The target was a TRAM domain-containing protein from the archaeal family Natrialbaceae. The binder, a nanobody, was modelled against an acidic site near its N-terminus, made up of a short strand, a loop and a helix.

Target sequence: MTELTIPRDAGTEEASALVKEHVAVGDKVEIREADRTGGDDVAMTGEVTGIEPGYLELDGQSPKNGSPRYDEIRTVTRVDAETGGH

Starting nanobody: QVQLVESGGGLVQAGGSLRLSCAASGSISSIYSAGWYRQAPGKQRDFLAVIARRGTTAYADSVKGRFTISRDNAKNTAYLQMNSLKVEDTAVYYCAALFSVRSEDRYWGQGTQVTVSS

The predicted pose of the binder on its target:
Amino acid sequence: MTELTIPRDAGTEEASALVKEHVAVGDKVEIREADRTGGDDVAMTGEVTGIEPGYLELDGQSPKNGSPRYDEIRTVTRVDAETGGH
Amino acid sequence: QVQLVESGGGLVQAGGSLRLSCAASGSISSIYSAGWYRQAPGKQRDFLAVIARRGTTAYADSVKGRFTISRDNAKNTAYLQMNSLKVEDTAVYYCAALFSVRSEDRYWGQGTQVTVSS
């Protein structure tokens, strides 16, 4: 599986373009965001249910509730689920 | 070592067009993503456009409809077609590229001057 890293100086436009090429609706992903609270990176997982203009929707959730905004994403990793074999 | 070389800058009248090129040289196999930026004297460097590996693009609002980013993967080169140029577009234009999906390090060209006269 391949991890996409978003450059720290990327704005929303660049981050969205990179994410849109890396994932598709139905993919299971692990997202790491830049730390917003001074601790370790925040990791979240879910199924991509939407590729919205400002955020990546996971499990049908809102941006406040488990769906990361593009400008907050540090890494995106696709979990191999659809085609079998590792 | 990887080197980005911009070309195509120069003097052009308002309403005119220029095509900038950004060729990557060195031991890399292909550009992962490429972007164009500009900086006018006394201002911060502004994002203009980006093109990702498979051709997904995004543009700053200030240039949508006038500028088009493209790439030629066989030549490992990115392009910026600039149409309907305005005096306000006068700046040094920089290309930048990432060469890996995992890269945090952006490589920058030296810049090319674009001057738009009225």

All structures and binding effects described here were predicted by computation, not measured. Numbering runs sequentially along each chain and follows no antibody scheme.

In the starting design, the nanobody's framework and CDR2 loop covered the target helix. Binder F47 and A58 lay against target E13, and V50 against target E14, while binder residues 52–56 cradled target E21. The CDR3 loop followed the target's strand and loop, from T2 to D9. Each mutant was made from, and compared with, the best design so far, called the reference.

## Mutant 1: L98→D

Substituting L98→D in CDR3 had a strongly negative predicted effect. The leucine had rested against target P7, but the mutant could not be placed reliably on the target. Aspartate probably removed a useful nonpolar contact while bringing negative charge to an acidic surface. The starting design remained the reference.

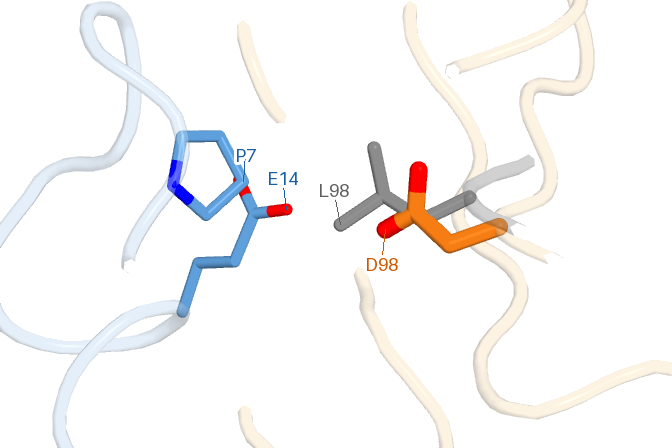
L98→D beside target P7 and E14, with the old side chain in gray, the new one in orange and target residues in blue. Each close-up shows one of several predicted models, with close polar atoms joined by dashes; the description keeps to bonds found in a majority of the models.

## Mutant 2: E104→Y, R106→K

Together, E104→Y and R106→K gave a positive predicted effect, and this mutant became the reference. E104 had touched target T5 and formed a salt bridge with target R74. Tyrosine instead lay along target T5, P7 and R8, making a backbone-to-backbone hydrogen bond with R8. K106 kept the contacts with target P7 and E14 but lost the salt bridge to D9.

Elsewhere, binder Y37 gained a hydrogen bond to target E14, and binder D105 a salt bridge to target R8. The ring's broad contact was a plausible cause of the gain, although neither substitution was made alone.

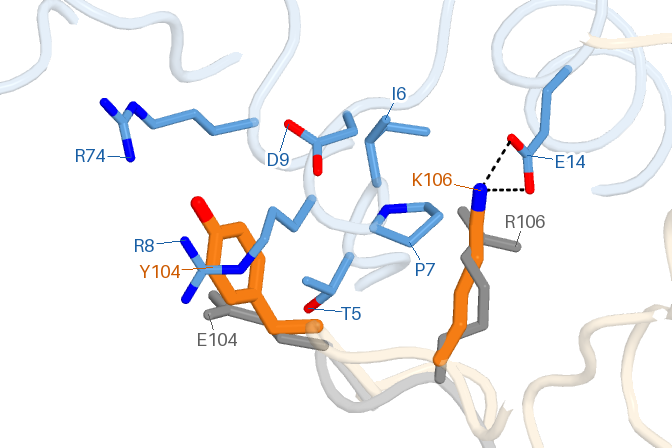
E104→Y and R106→K with target T5 through D9, E14 and R74.

## Mutant 3: Y104→D

The predicted effect of Y104→D was negative. Like the original glutamate, aspartate touched target T5 and paired with R74, giving up P7 and R8. New salt bridges from binder R54 and K106 to target E21 and D9 did not compensate. This single substitution suggested that covering the target loop mattered more than adding charge pairs, and Y104 stayed.

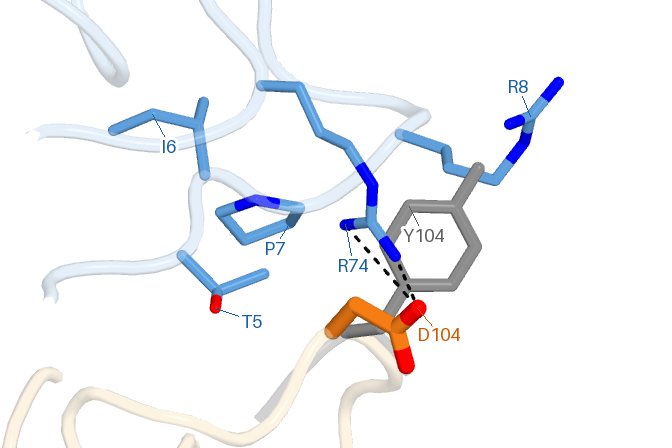
Y104→D with target T5 through R8 and R74.

## Mutant 4: V50→T, T56→S

In CDR2, V50→T with T56→S produced a large negative predicted effect. T50 still touched target E14, and S56 kept the hydrogen bonds to target E21, but serine no longer reached target A17. Binder Y104 also lost target P7. Each substitution removed a methyl group, replacing it with hydroxyl or hydrogen, so reduced nonpolar packing was a likely cause.

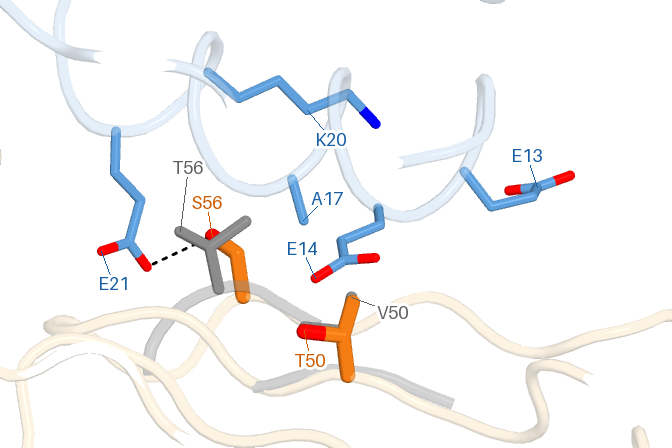
V50→T and T56→S near target E13, E14, A17 and E21.

## Mutant 5: R53→I, T57→V

For R53→I plus T57→V, the prediction was negative. Binder position 53 bonded to target E21 through its backbone both before and after, and position 57 had no consistent contact in either form. The contacts did not explain the decline.

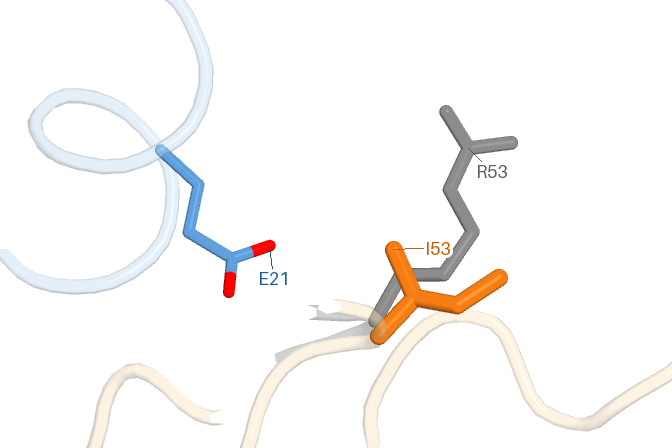
R53→I beside target E21.

## Mutant 6: T56→E, D105→G

Combining T56→E and D105→G was predicted to have a strongly negative effect. No dependable binding arrangement emerged. Glutamate would have put a carboxylate next to target E21, where threonine had supplied a hydrogen bond, while glycine could not keep the salt bridge to target R8. Either could have been responsible.

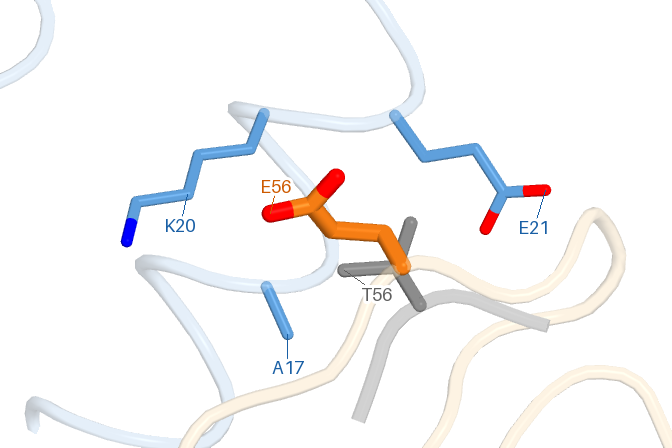
T56→E with target A17, K20 and E21.

## Mutant 7: G55→R, T56→Q, D105→W

The substitutions G55→R, T56→Q and D105→W also had a large negative predicted effect, and the modelled complex was too uncertain to assign contacts. Larger side chains may have crowded the CDR2 turn around target E21, and tryptophan lacked the charge that had paired with target R8.

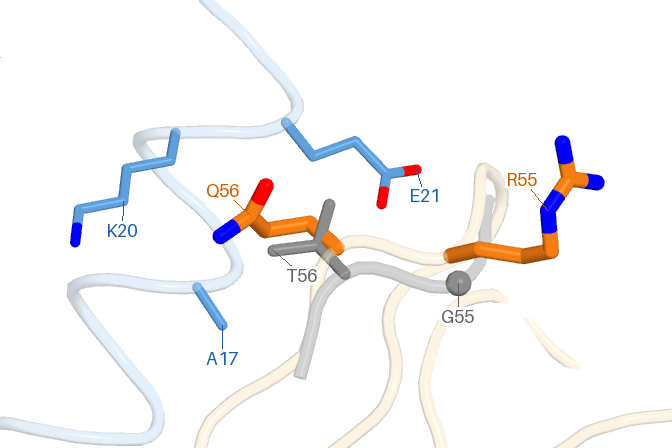
G55→R and T56→Q near target A17, K20 and E21.

## Mutant 8: V101→T, S103→L, Y104→W

With V101→T, S103→L and Y104→W, the predicted effect was strongly negative. T101 traded contact with target T2 for a hydrogen bond to the target E3 backbone, and position 103 stayed peripheral. W104 kept the backbone bond to target R8 but lay against T5 and R74, leaving P7.

Binder G55 and T56 also lost their backbone bonds to target E21. As in mutant 3, losing P7 accompanied a decline, though the three substitutions could not be separated.

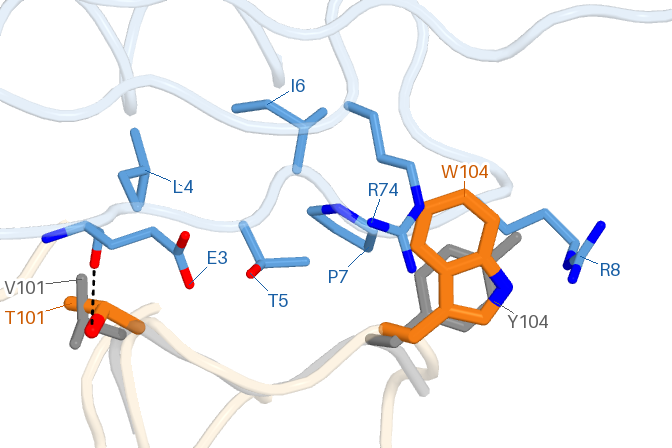
V101→T and Y104→W along target E3 through R8, with R74.

## Mutant 9: R102→E

The charge reversal R102→E was essentially neutral in its predicted effect, so mutant 2 remained the reference. A salt bridge with target E3 gave way to a backbone hydrogen bond to target T5, and binder V101 lost target T2. Either that salt bridge contributed little or the new bond offset its loss.

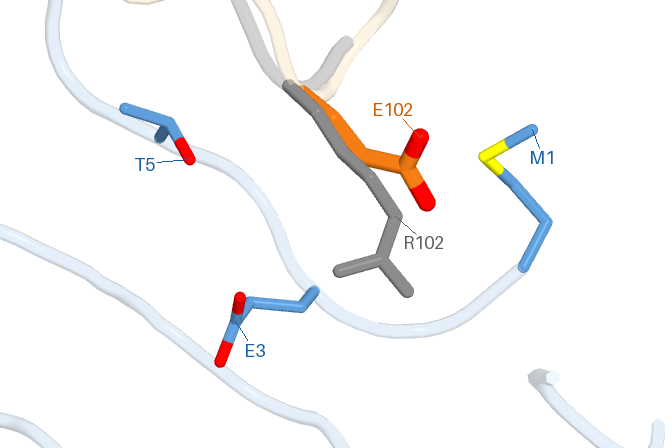
R102→E with target M1, E3 and T5.

## Mutant 10: R54→K, S103→E, K106→R

Introducing R54→K, S103→E and K106→R had a positive predicted effect, and all three entered the reference. The restored R106 kept target P7 and E14 and added a hydrogen bond to the target R8 backbone. Arginine's branched tip can serve several acceptors at once, which may have helped.

K54 lost a bond to the backbone of target E21 but retained its other contacts there, E103 only grazed the target, and binder F47 gained contact with target E14. No single substitution could be credited.

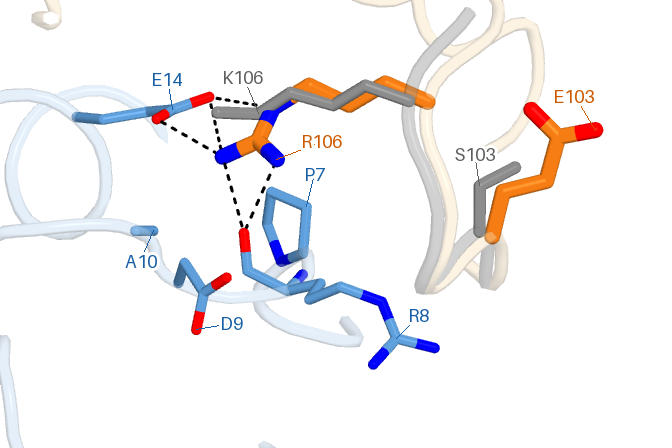
S103→E and K106→R with target P7 through A10 and E14.

## Mutant 11: V50→N, T56→W, Y104→S

The set V50→N, T56→W and Y104→S gave a strongly negative prediction, with no trustworthy placement of the nanobody. It disturbed three contact points at once, presumably putting a polar amide against target E14, forcing a bulky ring between target A17 and E21, and removing the ring that covered target P7.

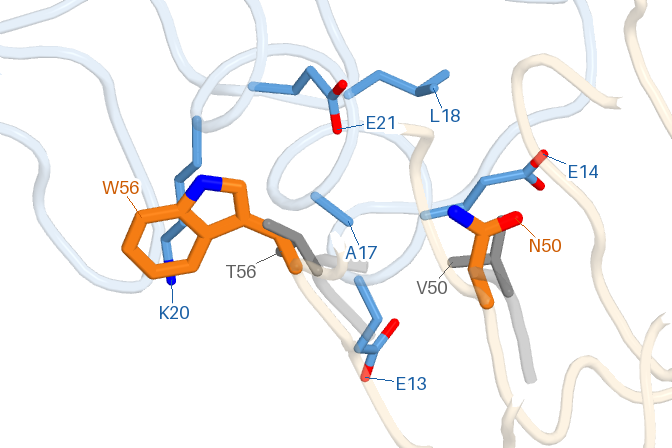
V50→N and T56→W with target helix residues including E14, A17 and E21.

## Mutant 12: V101→R

On its own, V101→R had a positive predicted effect and was carried into the reference. Valine had contacted target T2 and L4. Arginine lay against target T2 and E3 and hydrogen-bonded to the E3 backbone, while the backbone pairing with target T5 persisted. Its length and hydrogen-bond donors probably suited this acidic stretch, although no salt bridge appeared.

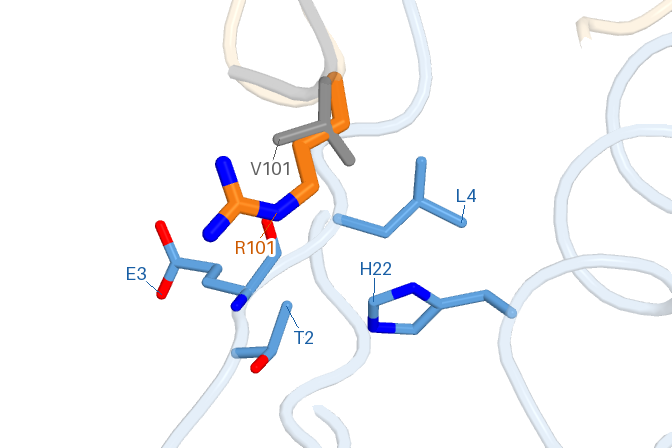
V101→R with target T2, E3, L4 and H22.

## Mutant 13: S33→V, V50→H

Pairing S33→V in CDR1 with V50→H led to a large negative predicted effect. Both new side chains pressed against target L18, which S33 had only brushed, and H50 retained target E14. The added contact may have reflected crowding, with histidine too large or too polar for valine's place.

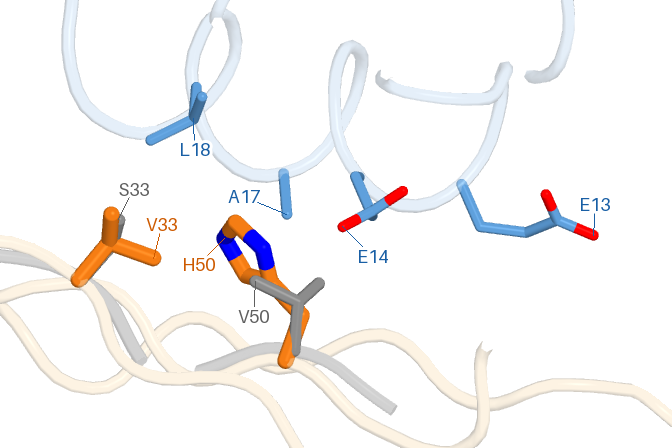
S33→V and V50→H near target E13, E14, A17 and L18.

## Mutant 14: S33→T, E103→D

S33→T with E103→D came out negative in the prediction. T33 settled against target L18, D103 remained marginal, and binder R102 regained a salt bridge with target E3. These contacts offered no clear explanation, though enlarging position 33 had again accompanied a decline.

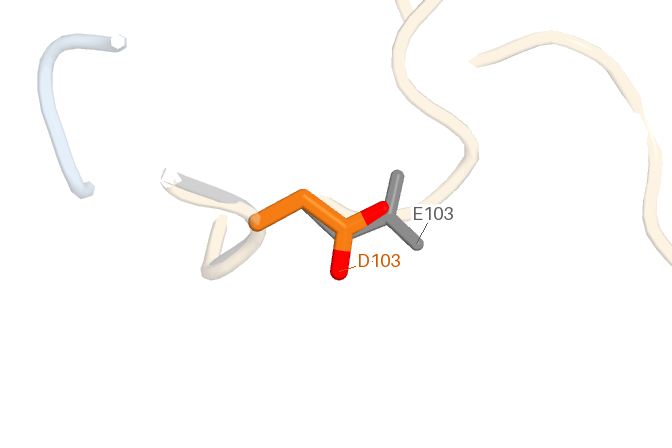
E103→D, with no target residue close enough to be drawn.

## Mutant 15: G55→I, R101→D

The predicted effect of G55→I and R101→D was negative. I55 preserved the backbone bond to target E21. D101 still paired with the target T5 backbone but exchanged its T2 and E3 contacts for L4. Repulsion from target E3 was plausible, as was strain from replacing a flexible glycine in the turn.

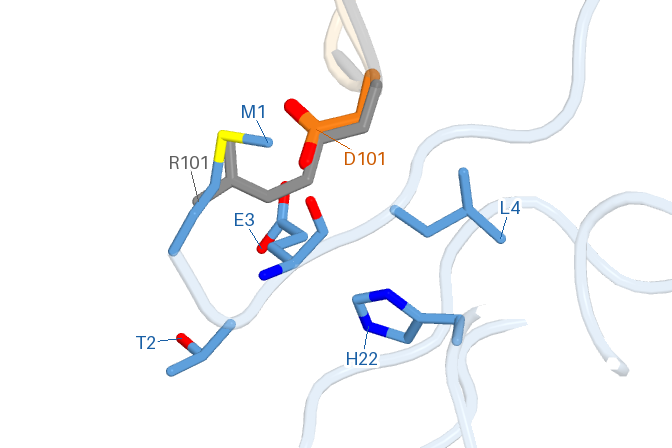
R101→D with target M1 through L4 and H22.

## Mutant 16: G55→I, R102→I, D105→F

Making G55→I, R102→I and D105→F together had a negative predicted effect. I55 again held target E21 through its backbone, and I102 gained a backbone bond to target T5. F105 lay against target R8 but could not form aspartate's salt bridge. That loss, or the glycine replacement shared with mutant 15, may have caused the decline.

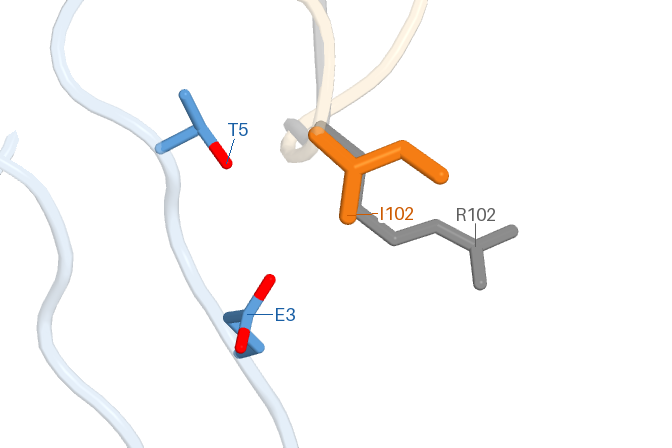
R102→I beside target E3 and T5.

## The best design

Mutant 12 was the best overall, with a strongly positive predicted effect relative to the start. It carried R54→K, V101→R, S103→E and E104→Y, position 106 having returned to arginine.

Final nanobody: QVQLVESGGGLVQAGGSLRLSCAASGSISSIYSAGWYRQAPGKQRDFLAVIARKGTTAYADSVKGRFTISRDNAKNTAYLQMNSLKVEDTAVYYCAALFSRREYDRYWGQGTQVTVSS

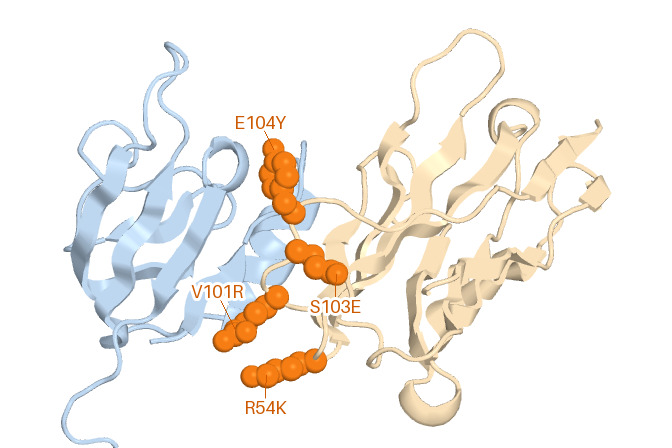
The final complex, with the target in pale blue, the binder in pale orange and side chains that differ from the start as orange spheres.

## What the predictions favored

On the target helix, the predictions favored a compact CDR2 turn, with the backbone of binder residues 53–56 and the T56 hydroxyl bonding to target E21. Small, nonpolar V50 suited the position facing target E14, supported by framework Y37 and F47. Every mutant that replaced binder S33, V50, G55 or T56 fared worse, though always alongside other substitutions.

Along the target strand and loop, they favored nonpolar L98 against target P7, arginine at binder position 101 reaching the target E3 backbone, and tyrosine at 104 spanning target T5, P7 and R8. Binder D105 and R106 supplied complementary charges for target R8 and E14. Binder position 102 tolerated charge reversal, and 103 made little contact.

The predictions argued against acidic side chains at binder positions 98 and 104, and less directly at 56 and 101, as well as extra bulk facing the helix or salt bridges gained at the expense of covering target P7.